Designing a nanobody against a Post-SET domain-containing protein

The surface this nanobody covers is mostly one face of a helix, where hydrophobic side chains sit among charged and polar ones. Beside it lie a cysteine-rich loop and a stretch near the end of the chain. The target is a Post-SET domain-containing protein from Actinomycetota, and the sequence may represent just one domain.

Target sequence: MSERERRIGLNEAVFREVNEHVESLSQGTDALSIVCECGELSCTERLFVSPAKYEAVRAHAALFLVAPGHVAADVEDVVERSDGFEIVRKHEGEAQQIAEETDPRR

Starting nanobody: QVQLVETGGGLVQAGGSLRLSCATSGFRISYSNVGWYRQAPGKERELVASIDQYGEINYADSVKGRFTISRDNAKNTISLEMNSLKPDDTAVYYCNIWTPRGLRLNNWGQGTQVTVSS

All structures here, and every gain or loss in binding, are computed predictions that no measurement has confirmed. Residues are numbered sequentially along each chain, without an antibody numbering scheme.

At the start, the nanobody's CDR1 loop lies by target E17 and H21, CDR2 covers the helix around R7 and N11, and CDR3 reaches from V14, F15 and V18 into the cysteine-rich loop. Each variant is built on the current lead, the best design so far, and compared with it.

T99F, in CDR3, is expected to enhance affinity. The threonine touches target V14 and V18, while the phenylalanine touches only V18. Nearby, binder L103 gains contact with target V35, and binder P100 leaves V14. The benefit may come from a more hydrophobic side chain or from the loop settling differently. This variant becomes the current lead.

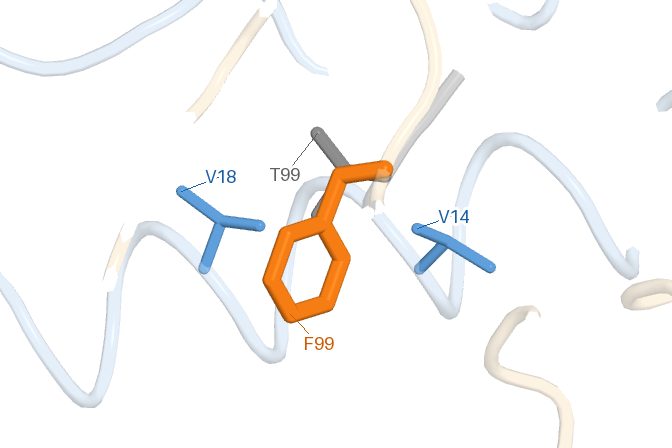
T99F beside target V14 and V18, with the old side chain gray, the new one orange and target residues blue. These views use one predicted model apiece and draw its polar contacts as dashes; the text goes by what most predictions agree on, which may be fewer bonds.

L103P is expected to reduce affinity. The leucine spans target F15, V18 and V35, whereas proline keeps only V18. Its short ring probably covers too little of this hydrophobic patch, and the lead keeps leucine.

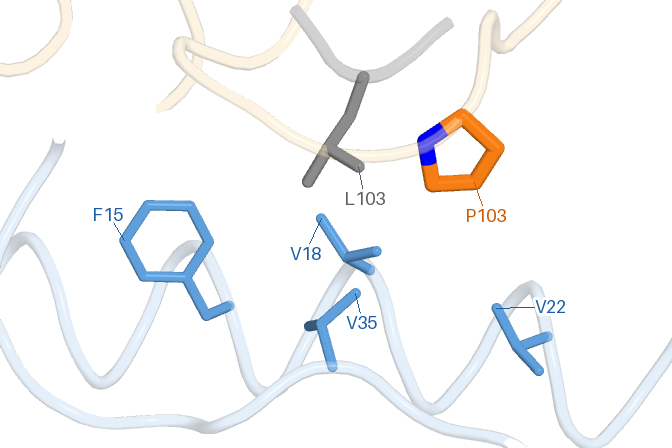
L103P with target F15, V18, V22 and V35.

In CDR1, R28W is expected to reduce affinity sharply. The arginine forms a salt bridge with target E17, rests against P104 and hydrogen-bonds to the backbone of T102 and D103. The tryptophan variant cannot be placed reliably on the target, so contacts cannot show whether added bulk or lost bonds are responsible.

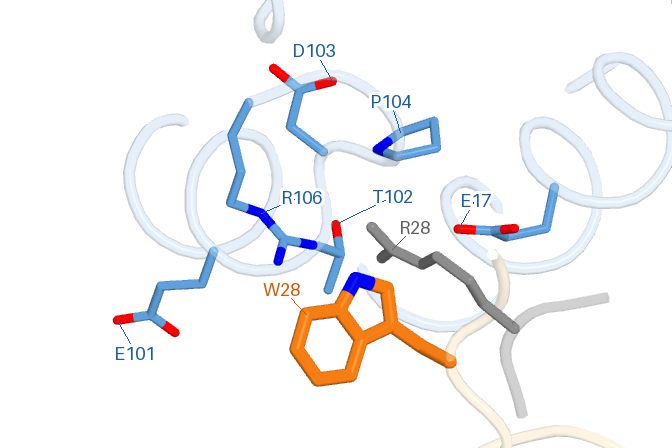
R28W among target E17, T102, D103 and P104.

Y54Q, in CDR2, is expected to reduce affinity by a wide margin. The tyrosine lies along target R7, L10 and N11 and hydrogen-bonds to N11. Glutamine only grazes E3 and R7, and binder E56 loses its salt bridge to R7. A flexible polar chain seems a poor substitute for a broad ring against the helix.

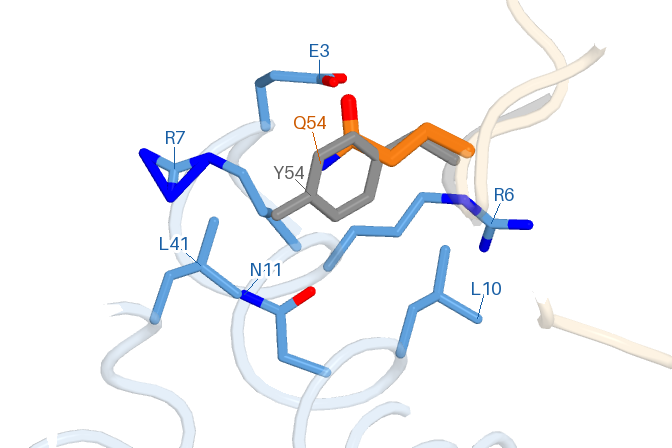
Y54Q with target E3, R7, L10 and N11.

Next door, Q53Y is expected to enhance affinity. Like the glutamine, tyrosine hydrogen-bonds to target N11 and touches V14, but it also leans against L10 and N11. Binder Y31 shifts from target L10 to V14. Greater nonpolar coverage of the helix is a plausible reason for the gain, and the current lead now carries T99F and Q53Y.

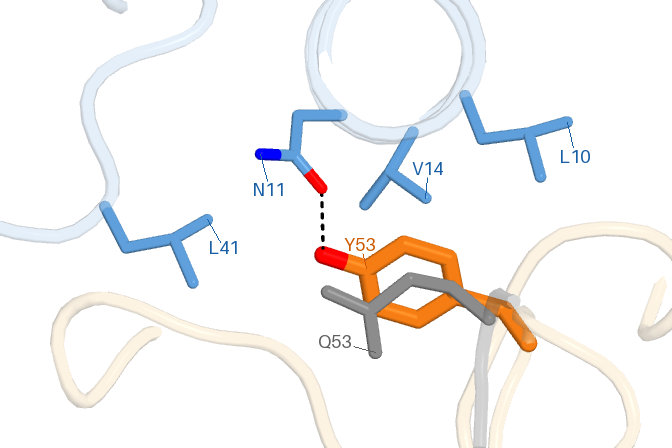
Q53Y beside target L10, N11 and V14.

R101A, in CDR3, is expected to reduce affinity greatly. The arginine nestles against target F15, L41 and C43 and hydrogen-bonds to the backbone of C36, C38, E40 and C43. Alanine merely brushes L41 and C43. Backbone carbonyls are good partners for arginine's guanidinium group, and losing that network probably explains the result.

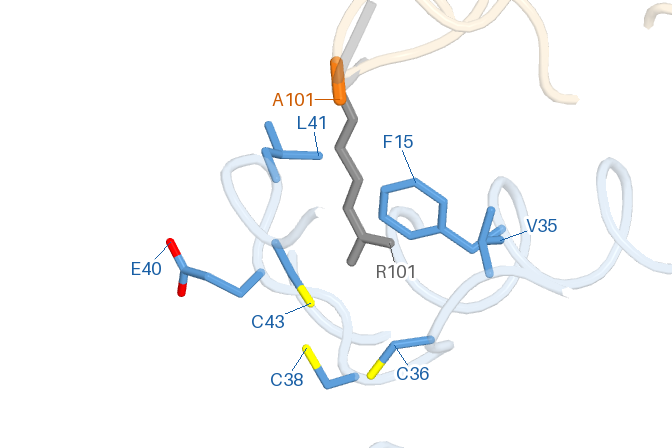
R101A with target F15, C36, C38, E40, L41 and C43.

Together, R28M, Y31H and R101W are expected to reduce affinity severely. In the lead, binder R28 pairs with target E17, binder Y31 touches V14 and T102, and binder R101 holds the cysteine-rich loop. No dependable complex emerges for the variant. Losing R101 is a reasonable suspect, but the mutations cannot be separated.

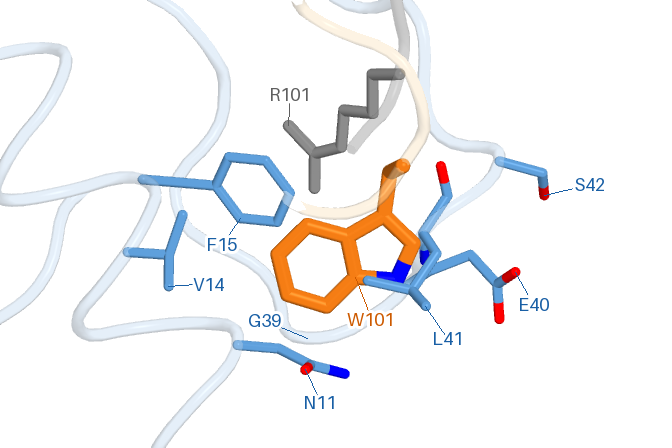
R101W, laid onto the earlier design's pose, near target F15, E40 and L41.

With P100L, a large reduction in affinity is expected. Proline sits against target F15 and L41, and leucine keeps both while adding N11 and V14. Yet binder Y53 and Y54 lose their close fit against N11, and binder Y31 leaves V14. The leucine may gain its contacts at its neighbors' expense, or CDR3 may need proline's rigidity.

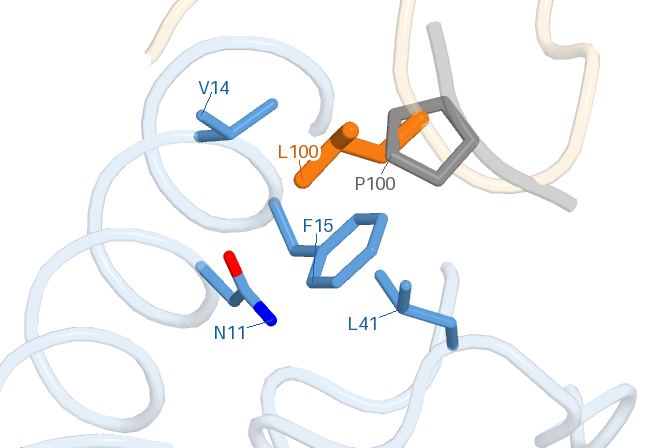
P100L among target N11, V14, F15 and L41.

G26L, in CDR1, is expected to reduce affinity markedly. Glycine hardly reaches target H21, whereas leucine hydrogen-bonds to it through the backbone. Distant contacts change too: binder Y54 gains a hydrogen bond to target R7, but binder E56 loses its salt bridge and binder L103 leaves target V35. Glycine may allow a backbone shape that helps seat the whole nanobody.

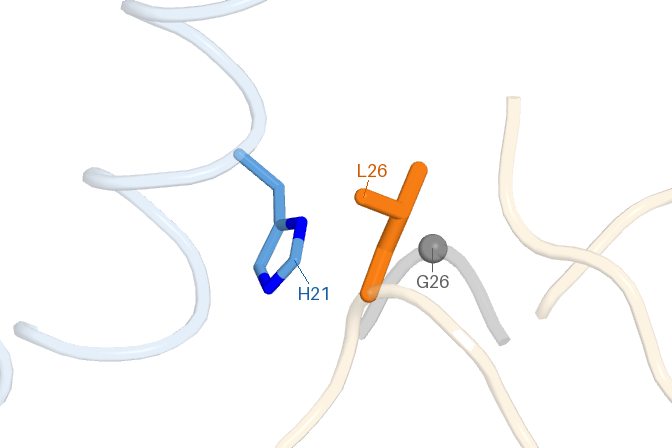
G26L next to target H21.

Y53I is expected to leave affinity about the same. Isoleucine keeps target V14 but gives up L10 and N11, including the hydrogen bond, while binder F27 gains target V18. That bond therefore looks dispensable if position 53 offers a hydrophobic side chain. The lead retains tyrosine.

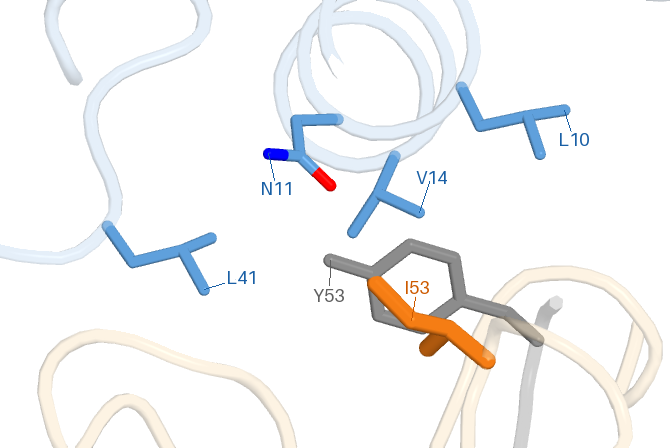
Y53I with target L10, N11 and V14.

The combination of R28N, Y54D and P100E is expected to reduce affinity drastically. It replaces the arginine at target E17, the ring along R7, L10 and N11, and the proline against F15 and L41. Putting acids beside hydrophobic surfaces is probably costly, though without a reliable bound model that remains a guess.

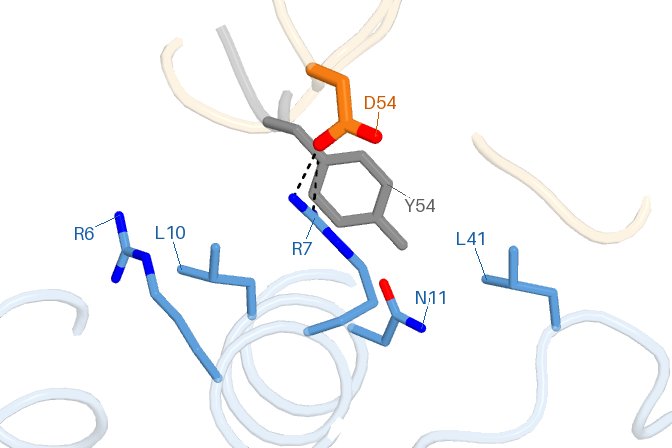
Y54D near target R6, R7, L10 and N11.

R101K is expected to reduce affinity steeply. Lysine preserves the positive charge and the contacts with target F15, L41 and C43. It also bonds to the backbone of C36 and C43, but misses C38 and E40. This suggests that charge is not enough: arginine's flat, branched tip can donate hydrogen bonds across a wider span than lysine's amine.

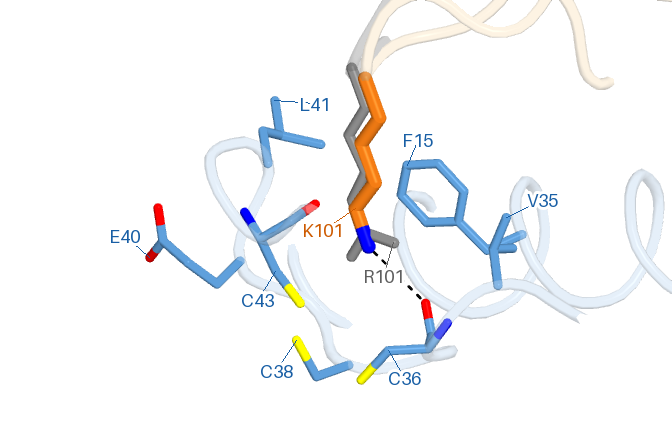
R101K with target F15, C36, C38, E40 and C43.

A variant carrying Y31L, F99V and R104E is expected to enhance affinity. Leucine at 31 keeps target V14 and T102 and adds A13 and E17. Valine at 99 touches both V14 and V18, where phenylalanine reaches only V18. Binder position 104 makes no lasting contact before or after. The smaller aliphatic residues may fit the helix better, but no single mutation can take the credit. All three pass into the current lead.

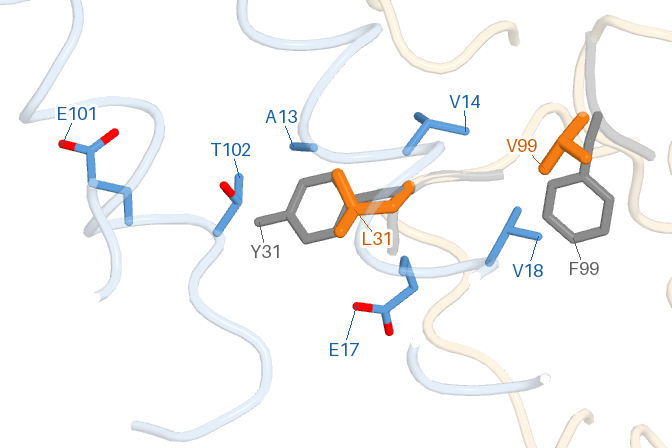
Y31L and F99V against target A13, V14, E17, V18 and T102.

P100M is expected to reduce affinity substantially. Methionine keeps target L41 but loses F15, and binder L103 moves off target F15 and V35 toward H21. Since leucine also fares badly here, hydrophobicity alone seems insufficient, and proline's compact, constrained ring may be what positions CDR3.

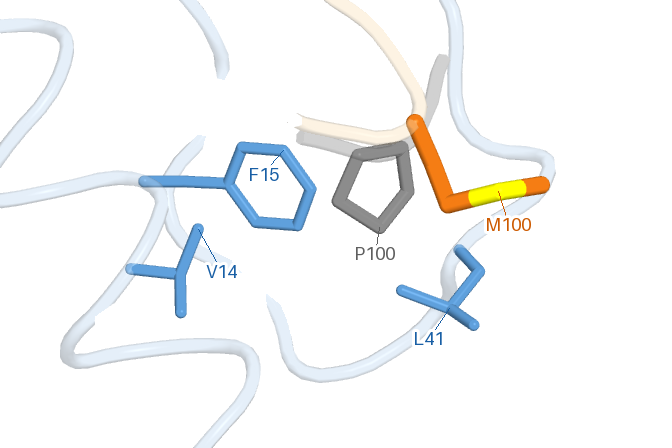
P100M beside target V14, F15 and L41.

Combining R28N, Y53E and E56W is expected to reduce affinity strongly. Asparagine stays against target E17 without a salt bridge. Glutamate at 53 abandons target L10, N11 and V14 and only skims R7, while tryptophan at 56 loses the R7 salt bridge and finds no stable partner. A loosened CDR2 is a plausible cause, though the individual effects are unresolved.

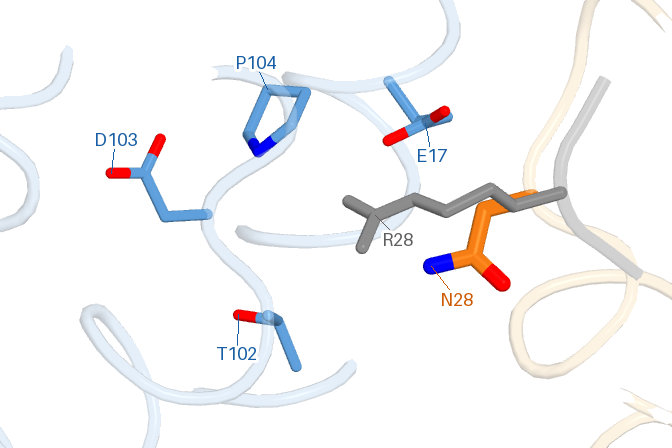
R28N with target E17, T102, D103 and P104.

For L31I, Y53N and Y54F together, the expectation is greatly reduced affinity. Isoleucine loses target A13, and asparagine keeps V14 and the N11 hydrogen bond but no longer covers L10. Phenylalanine lies along the same residues as tyrosine, minus the hydrogen bond to N11. Small losses may add up, so this does not establish that the hydroxyl is essential.

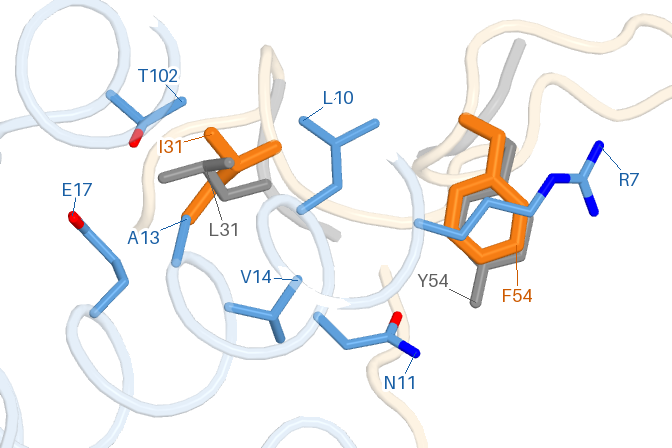
Y54F and L31I with target R7, L10, N11, A13, V14 and E17.

G26E, Y54N and V99I are jointly expected to reduce affinity heavily. The original residues sit near target H21, along R7 to N11, and against V14 and V18, respectively. The variant has no trustworthy placement to compare with these. Positions 26 and 54 are each sensitive when mutated alone, so little can be concluded about isoleucine at 99.

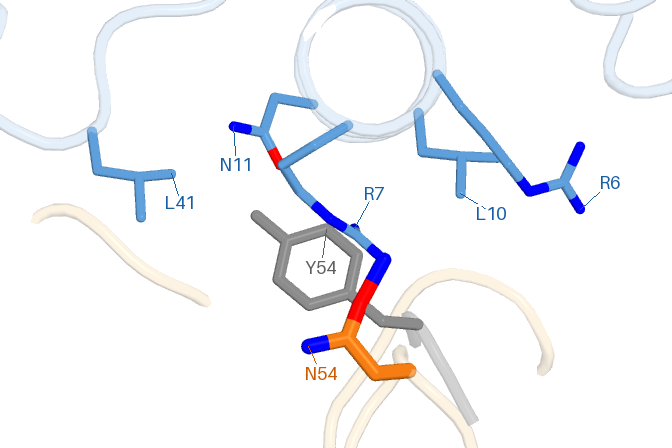
Y54N beside target R6, R7, L10 and N11.

With E56V, affinity is expected to be essentially unchanged. The glutamate forms a salt bridge with target R7, which valine scarcely reaches. The pair apparently contributes little, as often happens when water competes for both charges. The lead keeps glutamate.

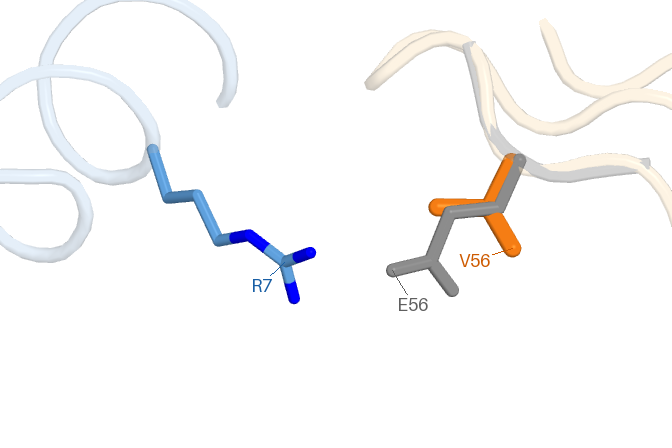
E56V next to target R7.

R28D is expected to hold affinity roughly level. Arginine's salt bridge to target E17 and its hydrogen bond to T102 disappear, as does its closeness to the positive R106. Aspartate still lies against E17 and makes a backbone hydrogen bond to it, despite their like charges. These effects may offset one another, which hints that tryptophan's problem here is bulk more than lost charge. The mutation is not carried forward.

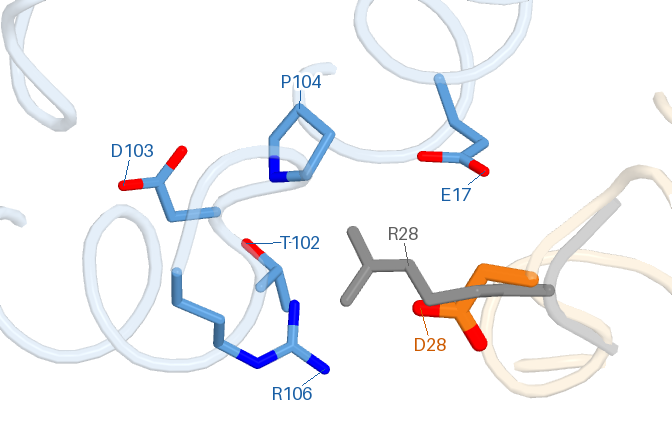
R28D among target E17, T102, P104 and R106.

The best design overall carries Y31L, Q53Y, T99V and R104E relative to the start. It is expected to have greatly enhanced affinity over the starting nanobody, and its interface is modelled with confidence.

Final nanobody: QVQLVETGGGLVQAGGSLRLSCATSGFRISLSNVGWYRQAPGKERELVASIDYYGEINYADSVKGRFTISRDNAKNTISLEMNSLKPDDTAVYYCNIWVPRGLELNNWGQGTQVTVSS

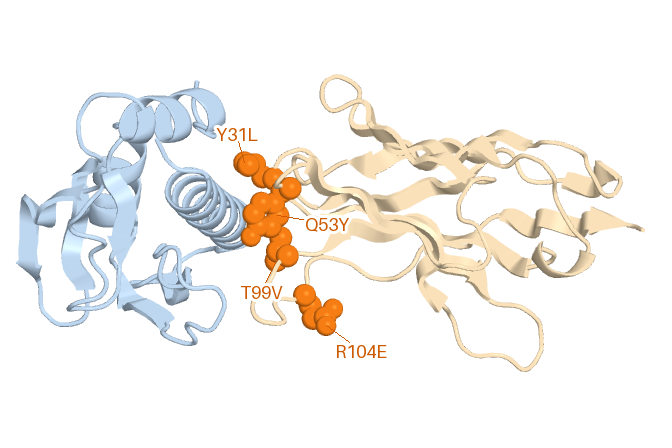
The whole final complex, with the target pale blue, the binder pale orange and side chains that differ from the start as orange spheres.

The predictions favor a binder that anchors in the cysteine-rich loop and covers the neighboring helix with well-fitted hydrophobic side chains. The clearest preferences are arginine at binder position 101 to bond with the loop's backbone, proline at 100 against target F15 and L41, and tyrosine at 54 along target R7, L10 and N11. Around these, they favor leucine at 103 across target F15, V18 and V35, tyrosine or isoleucine at 53 over V14, and glycine at 26. A hydrophobic residue at 99 suits target V18, with valine there and leucine at 31 supported only as part of a combination.

The salt bridges from binder positions 28 and 56 look negotiable, since each can be lost with little predicted change in affinity. What the predictions disfavor is tryptophan at 28, glutamine in place of the ring at 54, longer side chains at 100, proline at 103, and replacing the arginine at 101, even with lysine.